The target is a stress response protein from Enterobacteriaceae; the sequence shown may be one domain of it.

Target: MQKKMTVDFANTMHDGASVSLRGNLISHKGEDRYVFRDKSGEINVVIPAAVFDGREVQPDQMINISGSLDKKSAPAVVRVTHLQK

The binder is an antibody Fv, with heavy chain HC and light chain LC. Residues are numbered sequentially along each chain, not in an antibody scheme.

Starting design: VH: DVQLQESGPSLVKPSQTLSLTCSVTGDIDEDEIWSWIRKFPGNRLEYMGYVESDGDANYNPSLKSRISITRDTSKNQYYLDLNSVTTEDTATYYCANFSLQYWGQGTLVTVSA VL: DIVLTQSPATLSVTPGNSVSLSCRASQSISDYLHWYQQKSHESPRLLIKYANRLQSGIPSRFSGSGSGTDFTLSINSVETEDFGMYFCQQRYNPPLTFGGGTKLEIK

Predicted starting complex, target first:
Amino acid sequence: MQKKMTVDFANTMHDGASVSLRGNLISHKGEDRYVFRDKSGEINVVIPAAVFDGREVQPDQMINISGSLDKKSAPAVVRVTHLQK
Amino acid sequence: DVQLQESGPSLVKPSQTLSLTCSVTGDIDEDEIWSWIRKFPGNRLEYMGYVESDGDANYNPSLKSRISITRDTSKNQYYLDLNSVTTEDTATYYCANFSLQYWGQGTLVTVSA
Amino acid sequence: DIVLTQSPATLSVTPGNSVSLSCRASQSISDYLHWYQQKSHESPRLLIKYANRLQSGIPSRFSGSGSGTDFTLSINSVETEDFGMYFCQQRYNPPLTFGGGTKLEIK
Repeated sequence: MQKKMTVDFANTMHDGASVSLRGNLISHKGEDRYVFRDKSGEINVVIPAAVFDGREVQPDQMINISGSLDKKSAPAVVRVTHLQK
Repeated sequence: DVQLQESGPSLVKPSQTLSLTCSVTGDIDEDEIWSWIRKFPGNRLEYMGYVESDGDANYNPSLKSRISITRDTSKNQYYLDLNSVTTEDTATYYCANFSLQYWGQGTLVTVSA
Repeated sequence: DIVLTQSPATLSVTPGNSVSLSCRASQSISDYLHWYQQKSHESPRLLIKYANRLQSGIPSRFSGSGSGTDFTLSINSVETEDFGMYFCQQRYNPPLTFGGGTKLEIK
């Protein structure tokens, strides 16, 4: 069972941490990179096309994402492996 | 809106346990993470630790297992216990949410023989 | 631990003038730096998240800038209610740490 957390909390975690978030994709930065937002803040995410699996996600749709936190370079990103509408 | 209030003794003797309660009212997010922060004489701030909605806690290593942060969700109360205090633990103690947007008013705890 | 060094320790200013407060991190913290104000006998007040995101209810004369290791809080045309302590905090890696503070006082 995966514990949901806020973006603000995820931002404070160490590199490689497993994260599970609920919020919105509010911006597309090109290729597979997006900005993800919840009430607490924003975080960059990498969501490969295969993870979308042909689904469309509107900015006003709440989604659940999970993956791993990558802080090896700035800015930190969540490398998303699972997305649920 | 959220209101936080610290309560507990204002004077604690060395070697005793400092125990404080944070009472939270208002529009409380059930998933919120609650923090304790202290300000020493001379205006130095220290982030002491936090407790998550499931009761998991995380502590500043500087407190070396002297600290315990717990919660009672049914009362919306969050507790700080600091064991084996010395005069160096004299500070104003605050509770706050994780993002530090909402703070209690703070309570001065003096550790003195 | 990530050390934040704030300078100057004390800054004296005549109301109406503008000031900049510095916060320098011992390693890169991206933009994971928040700014707080604390006036005498009050609790800290969150001013800015993530280096430059002014919080709701904070006057627009406050602004933040910087990324990596060097950060600045700017106050354009200081008002009398602005005097007090200012703290930066990094939220990049545990333990979360604060700077030593800058005291803004009347000249």

Structures and outcomes alike are computed, not measured, so whether any of these designs really binds is unknown.

The site centers on a short target helix carrying Asp8, Phe9, Asn11 and Thr12. Around it lie Lys3, Met13, Ser40 and the Lys71 to Ala76 loop, with Gly41 and Glu42 on a strand. In the starting model, HC Ile33, Tyr50 and Phe98 pack on target Phe9, while HC Glu52, Asp54 and Asp56 pair with target Lys3. LC Arg91 pairs with target Asp8 and LC Arg53 with target Glu42. LC Tyr32 and Tyr50 hydrogen-bond to the helix, and LC Tyr92 holds target Lys71. This design is the first reference.

## Trial 1: LC K49R/R53T/R91V

These edits touch the framework beside CDR-L2, CDR-L2 itself and CDR-L3. The variant is predicted to bind more weakly, so the reference stays. Arg91 gives up its salt bridge with target Asp8, and Val91 only grazes target Asn11 and Thr12. The new Arg49 pairs with Asp8 instead, while Thr53 makes no steady contact where Arg53 had paired with target Glu42. Valine's lack of charge opposite Asp8 probably contributes, though the three edits cannot be separated.

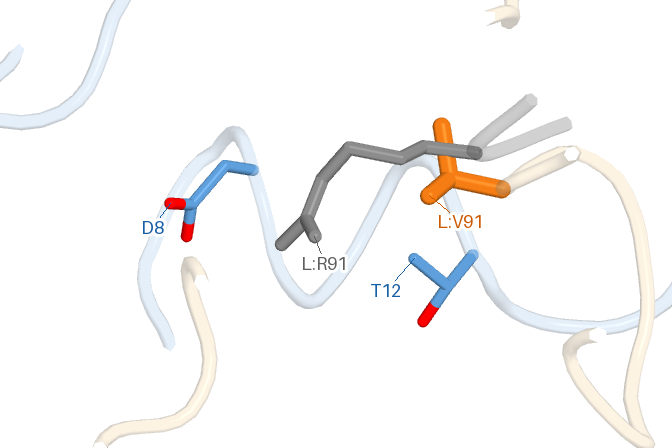
Close-up of LC R91V, with the old side chain gray, the new one orange, and target Asp8 and Thr12 blue. In every panel, a dashed line is a polar contact in that particular model; the text goes by what most predictions agree on, which may be fewer bonds.

## Trial 2: LC Y50L/Y92S/N93L

One edit falls in CDR-L2 and two in CDR-L3. The modelled interaction gets much weaker, and the reference is kept. In the reference, Tyr50 hydrogen-bonds to target Asp8 and Asn11, and Tyr92 packs on target Lys71 and hydrogen-bonds with it. The variant's predicted placement is too uncertain for its new contacts to be read. Losing two aromatic, hydroxyl-bearing side chains together is a likely cause, but no single edit can be blamed.

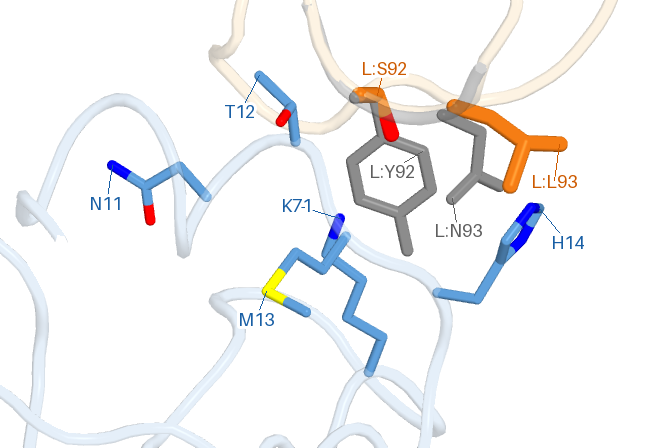
Close-up of LC Y92S/N93L, laid onto the earlier design's pose, with target Asn11, Thr12, Met13, His14 and Lys71.

## Trial 3: HC S99T with LC R53Y

Here one edit is in CDR-H3 and the other in CDR-L2. The pair is predicted to bind more weakly; the reference does not change. HC Thr99 sits much as Ser99 did, lightly against target Asp8. LC Tyr53 finds no steady partner, so the salt bridge to target Glu42 goes. Elsewhere HC Asp29 pairs with target Lys39 and LC Arg91 packs on target Thr12. The contacts do not settle which change matters.

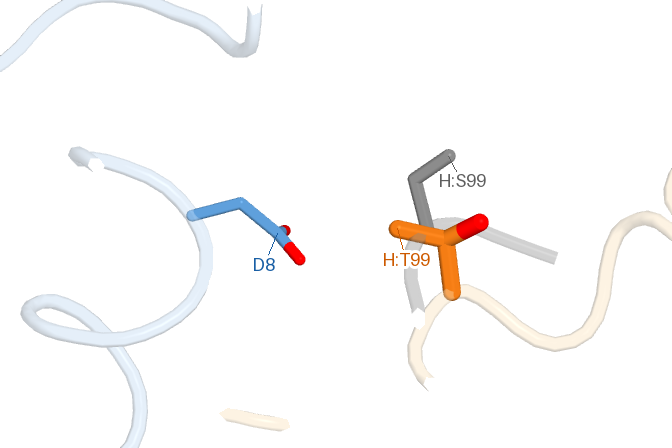
Close-up of HC S99T beside target Asp8.

## Trial 4: HC F98T

This single edit sits in CDR-H3, at the center of the helix contact. The modelled interaction gets weaker, and the reference stands. Phe98 packs on target Asp8, Phe9 and Thr12; Thr98 keeps only Phe9. HC Glu52 now packs on target Lys3 and LC Arg91 on Thr12, but LC Tyr92 loses its packing on Lys71. The likely reason is size: threonine is smaller and has no aromatic ring to cover the helix.

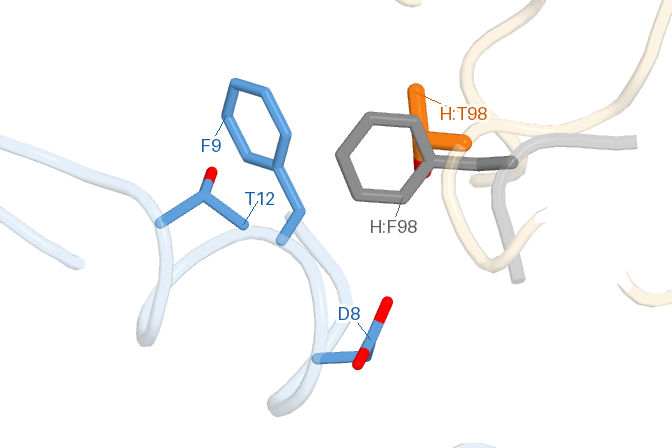
Close-up of HC F98T against target Asp8, Phe9 and Thr12.

## Trial 5: LC Y92E

The edit puts an acid in CDR-L3 opposite target Lys71. It is predicted to bind more weakly than the reference, which is retained. Glu92 does form a salt bridge with Lys71, and the residue's backbone hydrogen bond to Lys71 survives. What goes is the tyrosine's packing and its side chain's hydrogen bond to the Lys71 backbone. LC Pro94 also leaves target His14, while HC Asp29 pairs with target Lys39. The new charge pair apparently does not make up for the lost aromatic side chain.

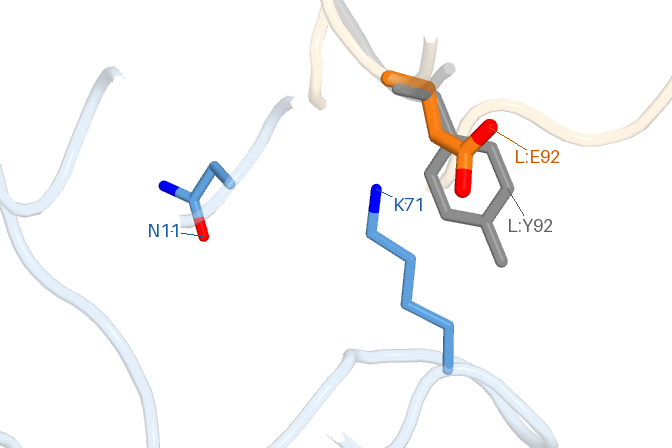
Close-up of LC Y92E near target Asn11 and Lys71.

## Trial 6: HC F98Y with LC R91A/L96N

This trial changes the tip of CDR-H3 and two positions in CDR-L3. The modelled interaction gets much weaker, leaving the reference in place. In the reference, HC Phe98 packs on the helix, LC Arg91 pairs with target Asp8 and LC Leu96 packs on target Thr12. The variant's pose is not predicted confidently, so its contacts say little. Alanine cannot replace arginine's charge, which may be part of the cause, but the edits are not isolated.

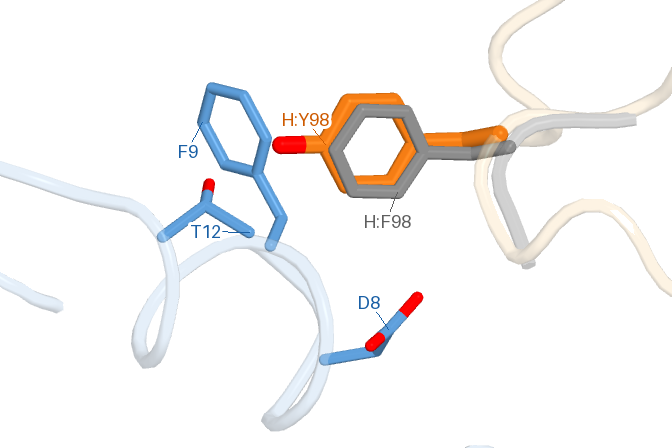
Close-up of HC F98Y, laid onto the earlier design's pose, with target Asp8, Phe9 and Thr12.

## Trial 7: HC S99D with LC L96H

Both edits lie in third CDRs, near the target helix. Together they are predicted to bind much more weakly, and the reference holds. LC His96 still packs on target Thr12 and adds a side-chain hydrogen bond to its backbone, so contact there is not lost. LC Tyr50, however, drops its hydrogen bond to target Asn11. HC Asp99 rests lightly against target Asp8, and two negative charges so close may repel each other.

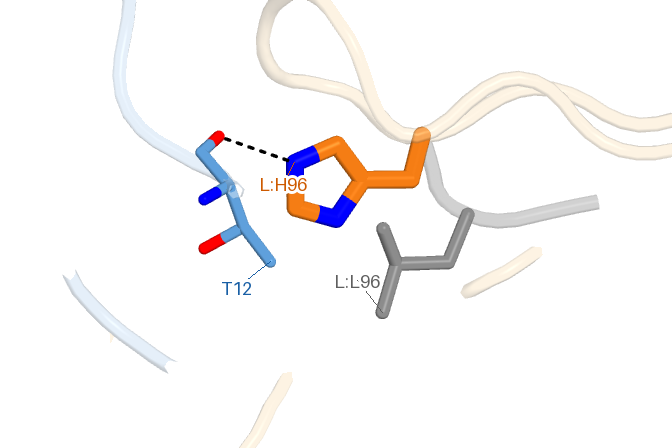
Close-up of LC L96H at target Thr12.

## Trial 8: LC Y32L/R53K

The edits fall in CDR-L1 and CDR-L2. The variant is predicted to bind more tightly and becomes the reference. Tyr32 had packed on target Asn11 and hydrogen-bonded to it; Leu32 gives up the hydrogen bond but packs on both Asn11 and Lys71. Lys53 makes no steady contact, so the pairing with target Glu42 is gone. Nearby, LC Ser30 now hydrogen-bonds to the backbone of target Ser73 and LC Asp31 packs on target Pro75, while LC Pro94 leaves His14. Leucine's nonpolar contact may help, but the two edits arrive together.

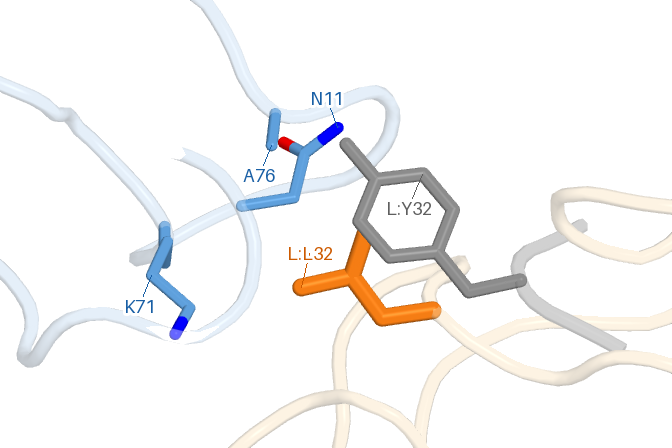
Close-up of LC Y32L with target Asn11, Lys71 and Ala76.

## Trial 9: LC S30D

This lone edit is in CDR-L1, facing the target's Lys71 to Ala76 loop. The modelled interaction gets stronger, and the variant is the new reference. Ser30 had reached the backbone of target Ser73; Asp30 packs on Pro75 and its side chain hydrogen-bonds to the backbone of Ala76. LC Tyr50 shifts too, trading Asn11 for the backbone of target Ser40 and packing on Gly41. LC Asp31 and Lys49 each lose a contact. The longer, acidic side chain probably suits this polar stretch of loop backbone better than serine.

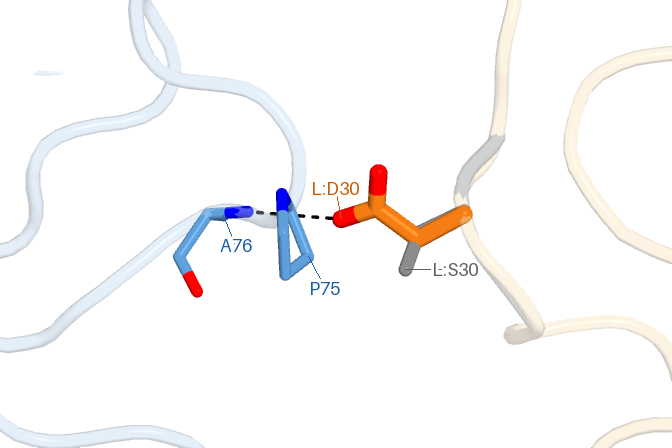
Close-up of LC S30D with target Pro75 and Ala76, the old binder laid onto the new pose.

## Trial 10: LC Y92Q

CDR-L3 position 92 is edited again, this time to a neutral amide. Gln92 is predicted to bind more weakly, so the reference is unchanged. Its backbone still hydrogen-bonds to target Lys71, but the side chain no longer packs there or reaches the Lys71 backbone. Glutamine is polar but has no aromatic ring, which probably explains the lost packing.

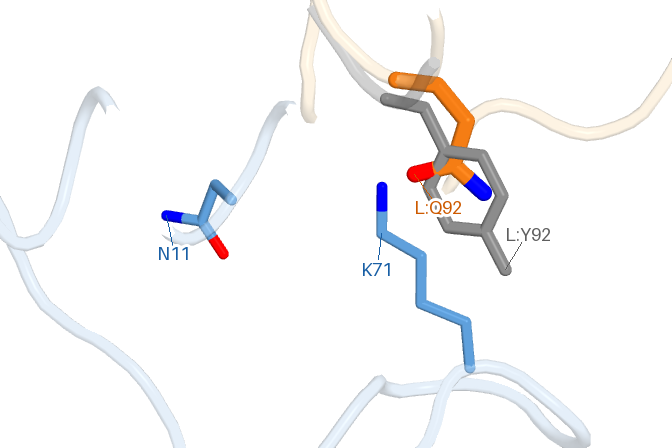
Close-up of LC Y92Q near target Asn11 and Lys71.

## Trial 11: LC R91H/N93Y

Two CDR-L3 positions flanking Tyr92 change. The modelled interaction gets weaker, and the reference remains. His91 packs on target Thr12 instead of pairing with Asp8. Tyr93 packs on target Met13 and His14, but Asn93's hydrogen bond to Lys71 is lost. LC Tyr50 also loses Asp8, while LC Pro94 replaces Leu96 in packing on Thr12. Histidine carries less positive charge than arginine, a plausible cost beside Asp8, though the edits are joined.

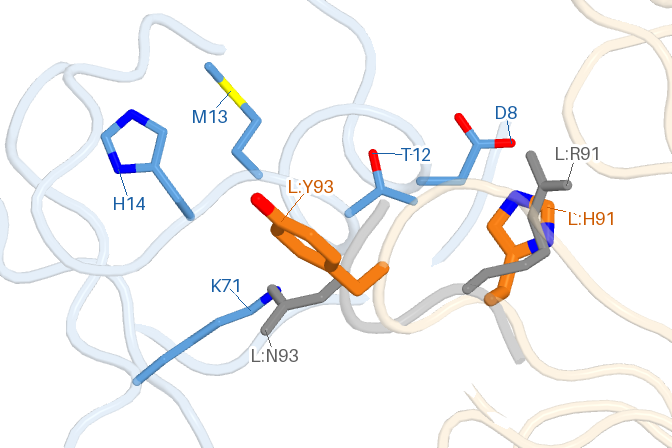
Close-up of LC R91H/N93Y with target Asp8, Thr12, Met13, His14 and Lys71.

## Trial 12: LC R91N/Y92M

These neighbors in CDR-L3 both change. The pair is predicted to bind much more weakly, and the reference stays put. Asn91 hydrogen-bonds to the backbone of target Asp8 and packs on Thr12, yet the salt bridge is gone. Met92 keeps only the backbone hydrogen bond to Lys71. LC Lys49 moves in to pair with Asp8, which evidently does not rescue the prediction. Losing arginine's charge and tyrosine's ring together is the likely problem.

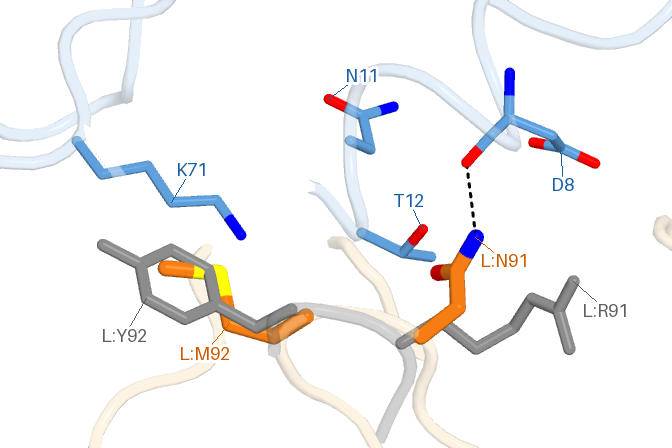
Close-up of LC R91N/Y92M with target Asp8, Asn11, Thr12 and Lys71.

## Trial 13: HC D56Y with LC Y50T/Y92H

The edits span CDR-H2, CDR-L2 and CDR-L3. This variant is predicted to bind more weakly, and the reference is not replaced. HC Asp56 only grazes target Lys3 here, and Tyr56 finds no steady contact. LC Thr50 loses everything Tyr50 held: Asp8, the Ser40 backbone and Gly41. LC His92 still packs on Lys71 but drops the side-chain hydrogen bond to its backbone. Threonine's small size at position 50 is a reasonable suspect, but not an isolated one.

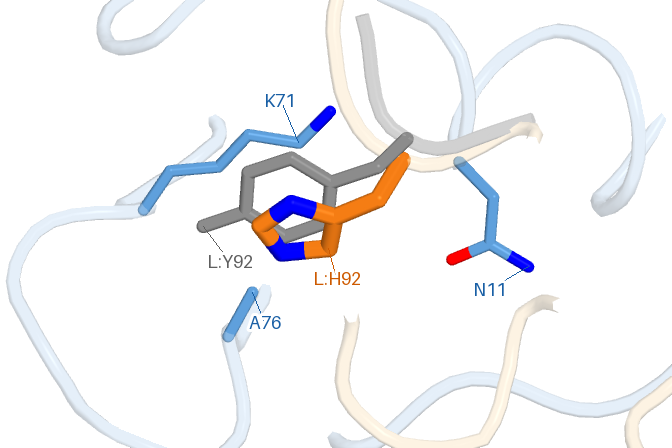
Close-up of LC Y92H with target Asn11, Lys71 and Ala76.

## Trial 14: HC Q101E with LC L32I/P94L

One edit is in CDR-H3, and the others are in CDR-L1 and CDR-L3. The modelled interaction gets stronger, and this design becomes the reference. HC position 101 has no steady target contact before or after. LC Ile32 packs on target Asn11 just as Leu32 did. LC Leu94 turns from His14 to Thr12, while LC Leu96 leaves Thr12 and LC Tyr50 loses its hydrogen bond to Asp8. These contacts do not explain the gain, nor which edit brings it.

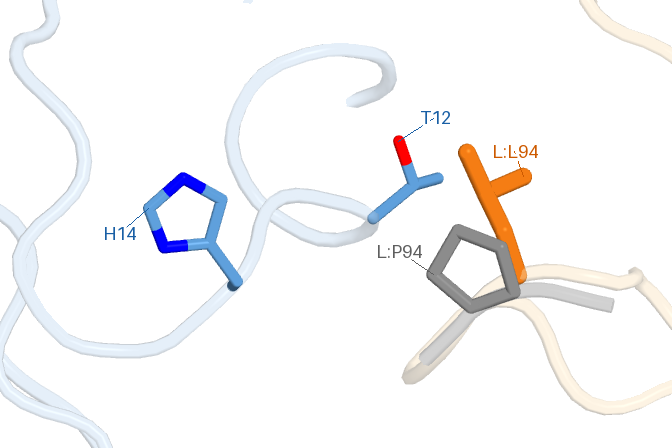
Close-up of LC P94L with target Thr12 and His14.

## Trial 15: HC Y50F with LC D30M/Y50N

The edits touch CDR-H2, CDR-L1 and CDR-L2. Together they are predicted to bind more weakly, so the reference is kept. HC Phe50 still packs on target Phe9. LC Met30 spreads over Lys71, Ser73, Ala74 and Ala76 but cannot keep Asp30's hydrogen bond to the Ala76 backbone. LC Asn50 makes no steady contact, and LC Asn93 loses Lys71. Swapping a charged side chain for a nonpolar one may hurt at position 30, but the trial does not isolate it.

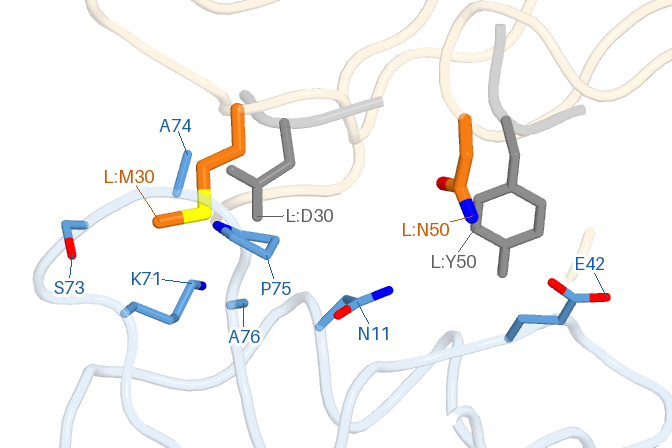
Close-up of LC D30M/Y50N with target Asn11, Glu42, Lys71, Ser73, Ala74, Pro75 and Ala76.

## Trial 16: LC Y50R

The last edit stands alone in CDR-L2. The modelled interaction gets weaker, and the reference is retained. Tyr50 packs on target Gly41 and hydrogen-bonds to the backbone of Ser40; Arg50 reaches the backbone of Glu42 instead. Arginine gains a long charged reach but lacks the aromatic ring, which probably accounts for the lost packing.

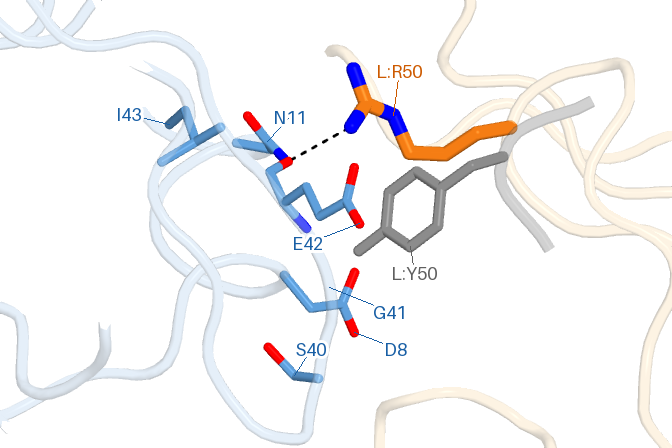
Close-up of LC Y50R with target Asp8, Asn11, Ser40, Gly41, Glu42 and Ile43.

## The best design

The overall best is the variant from trial 14, predicted to bind much more tightly than the starting design. It carries HC Q101E and LC S30D, Y32I, R53K and P94L.

Final design: VH: DVQLQESGPSLVKPSQTLSLTCSVTGDIDEDEIWSWIRKFPGNRLEYMGYVESDGDANYNPSLKSRISITRDTSKNQYYLDLNSVTTEDTATYYCANFSLEYWGQGTLVTVSA VL: DIVLTQSPATLSVTPGNSVSLSCRASQSIDDILHWYQQKSHESPRLLIKYANKLQSGIPSRFSGSGSGTDFTLSINSVETEDFGMYFCQQRYNLPLTFGGGTKLEIK

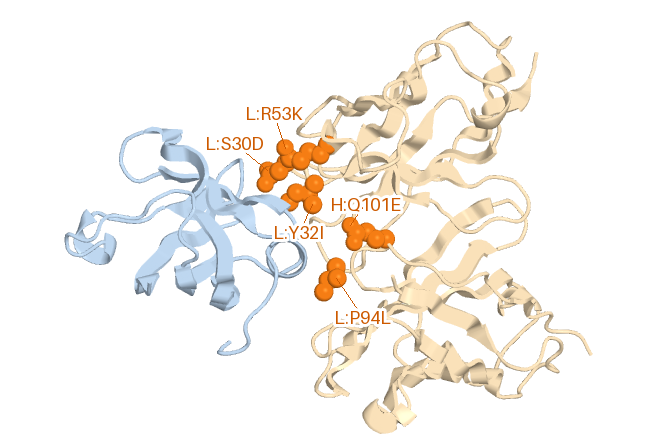
The whole final complex, target pale blue and binder pale orange, with side chains that differ from the start as orange spheres.

## What this target wants from a binder

The predictions favor a large aromatic residue at HC 98, covering target Phe9 and its helix neighbors; threonine alone weakens the modelled interaction. HC Glu52, Asp54 and Asp56 supply negative charge for target Lys3. The first two are never edited, and D56Y appears only in a weaker combination, so keeping them is prudent rather than proven.

On LC, tyrosine at 92 is the best-supported choice. Glutamate and glutamine each weaken the prediction alone, and serine, methionine and histidine do so in combinations. A backbone hydrogen bond to Lys71, or even a salt bridge, is not enough without the tyrosine side chain. Tyrosine at 50 is also favored: arginine fails to match it alone, and leucine, threonine and asparagine appear only in weaker combinations. Arginine at 91 suits target Asp8, since every trial replacing it is predicted weaker, though never in isolation.

Aspartate at LC 30 has clear support from a single edit, through the loop at Pro75 and Ala76. Leucine or isoleucine at LC 32 and leucine at LC 94 occur in improved combinations, so they are promising but unproven individually. LC 53 seems tolerant: lysine there appears in a stronger design despite losing the Glu42 salt bridge.

The predictions advise against shrinking HC Phe98, trading away LC Tyr50 or Tyr92, or removing the positive charge at LC 91. More tentatively, they caution against a negative charge at HC 99 beside target Asp8.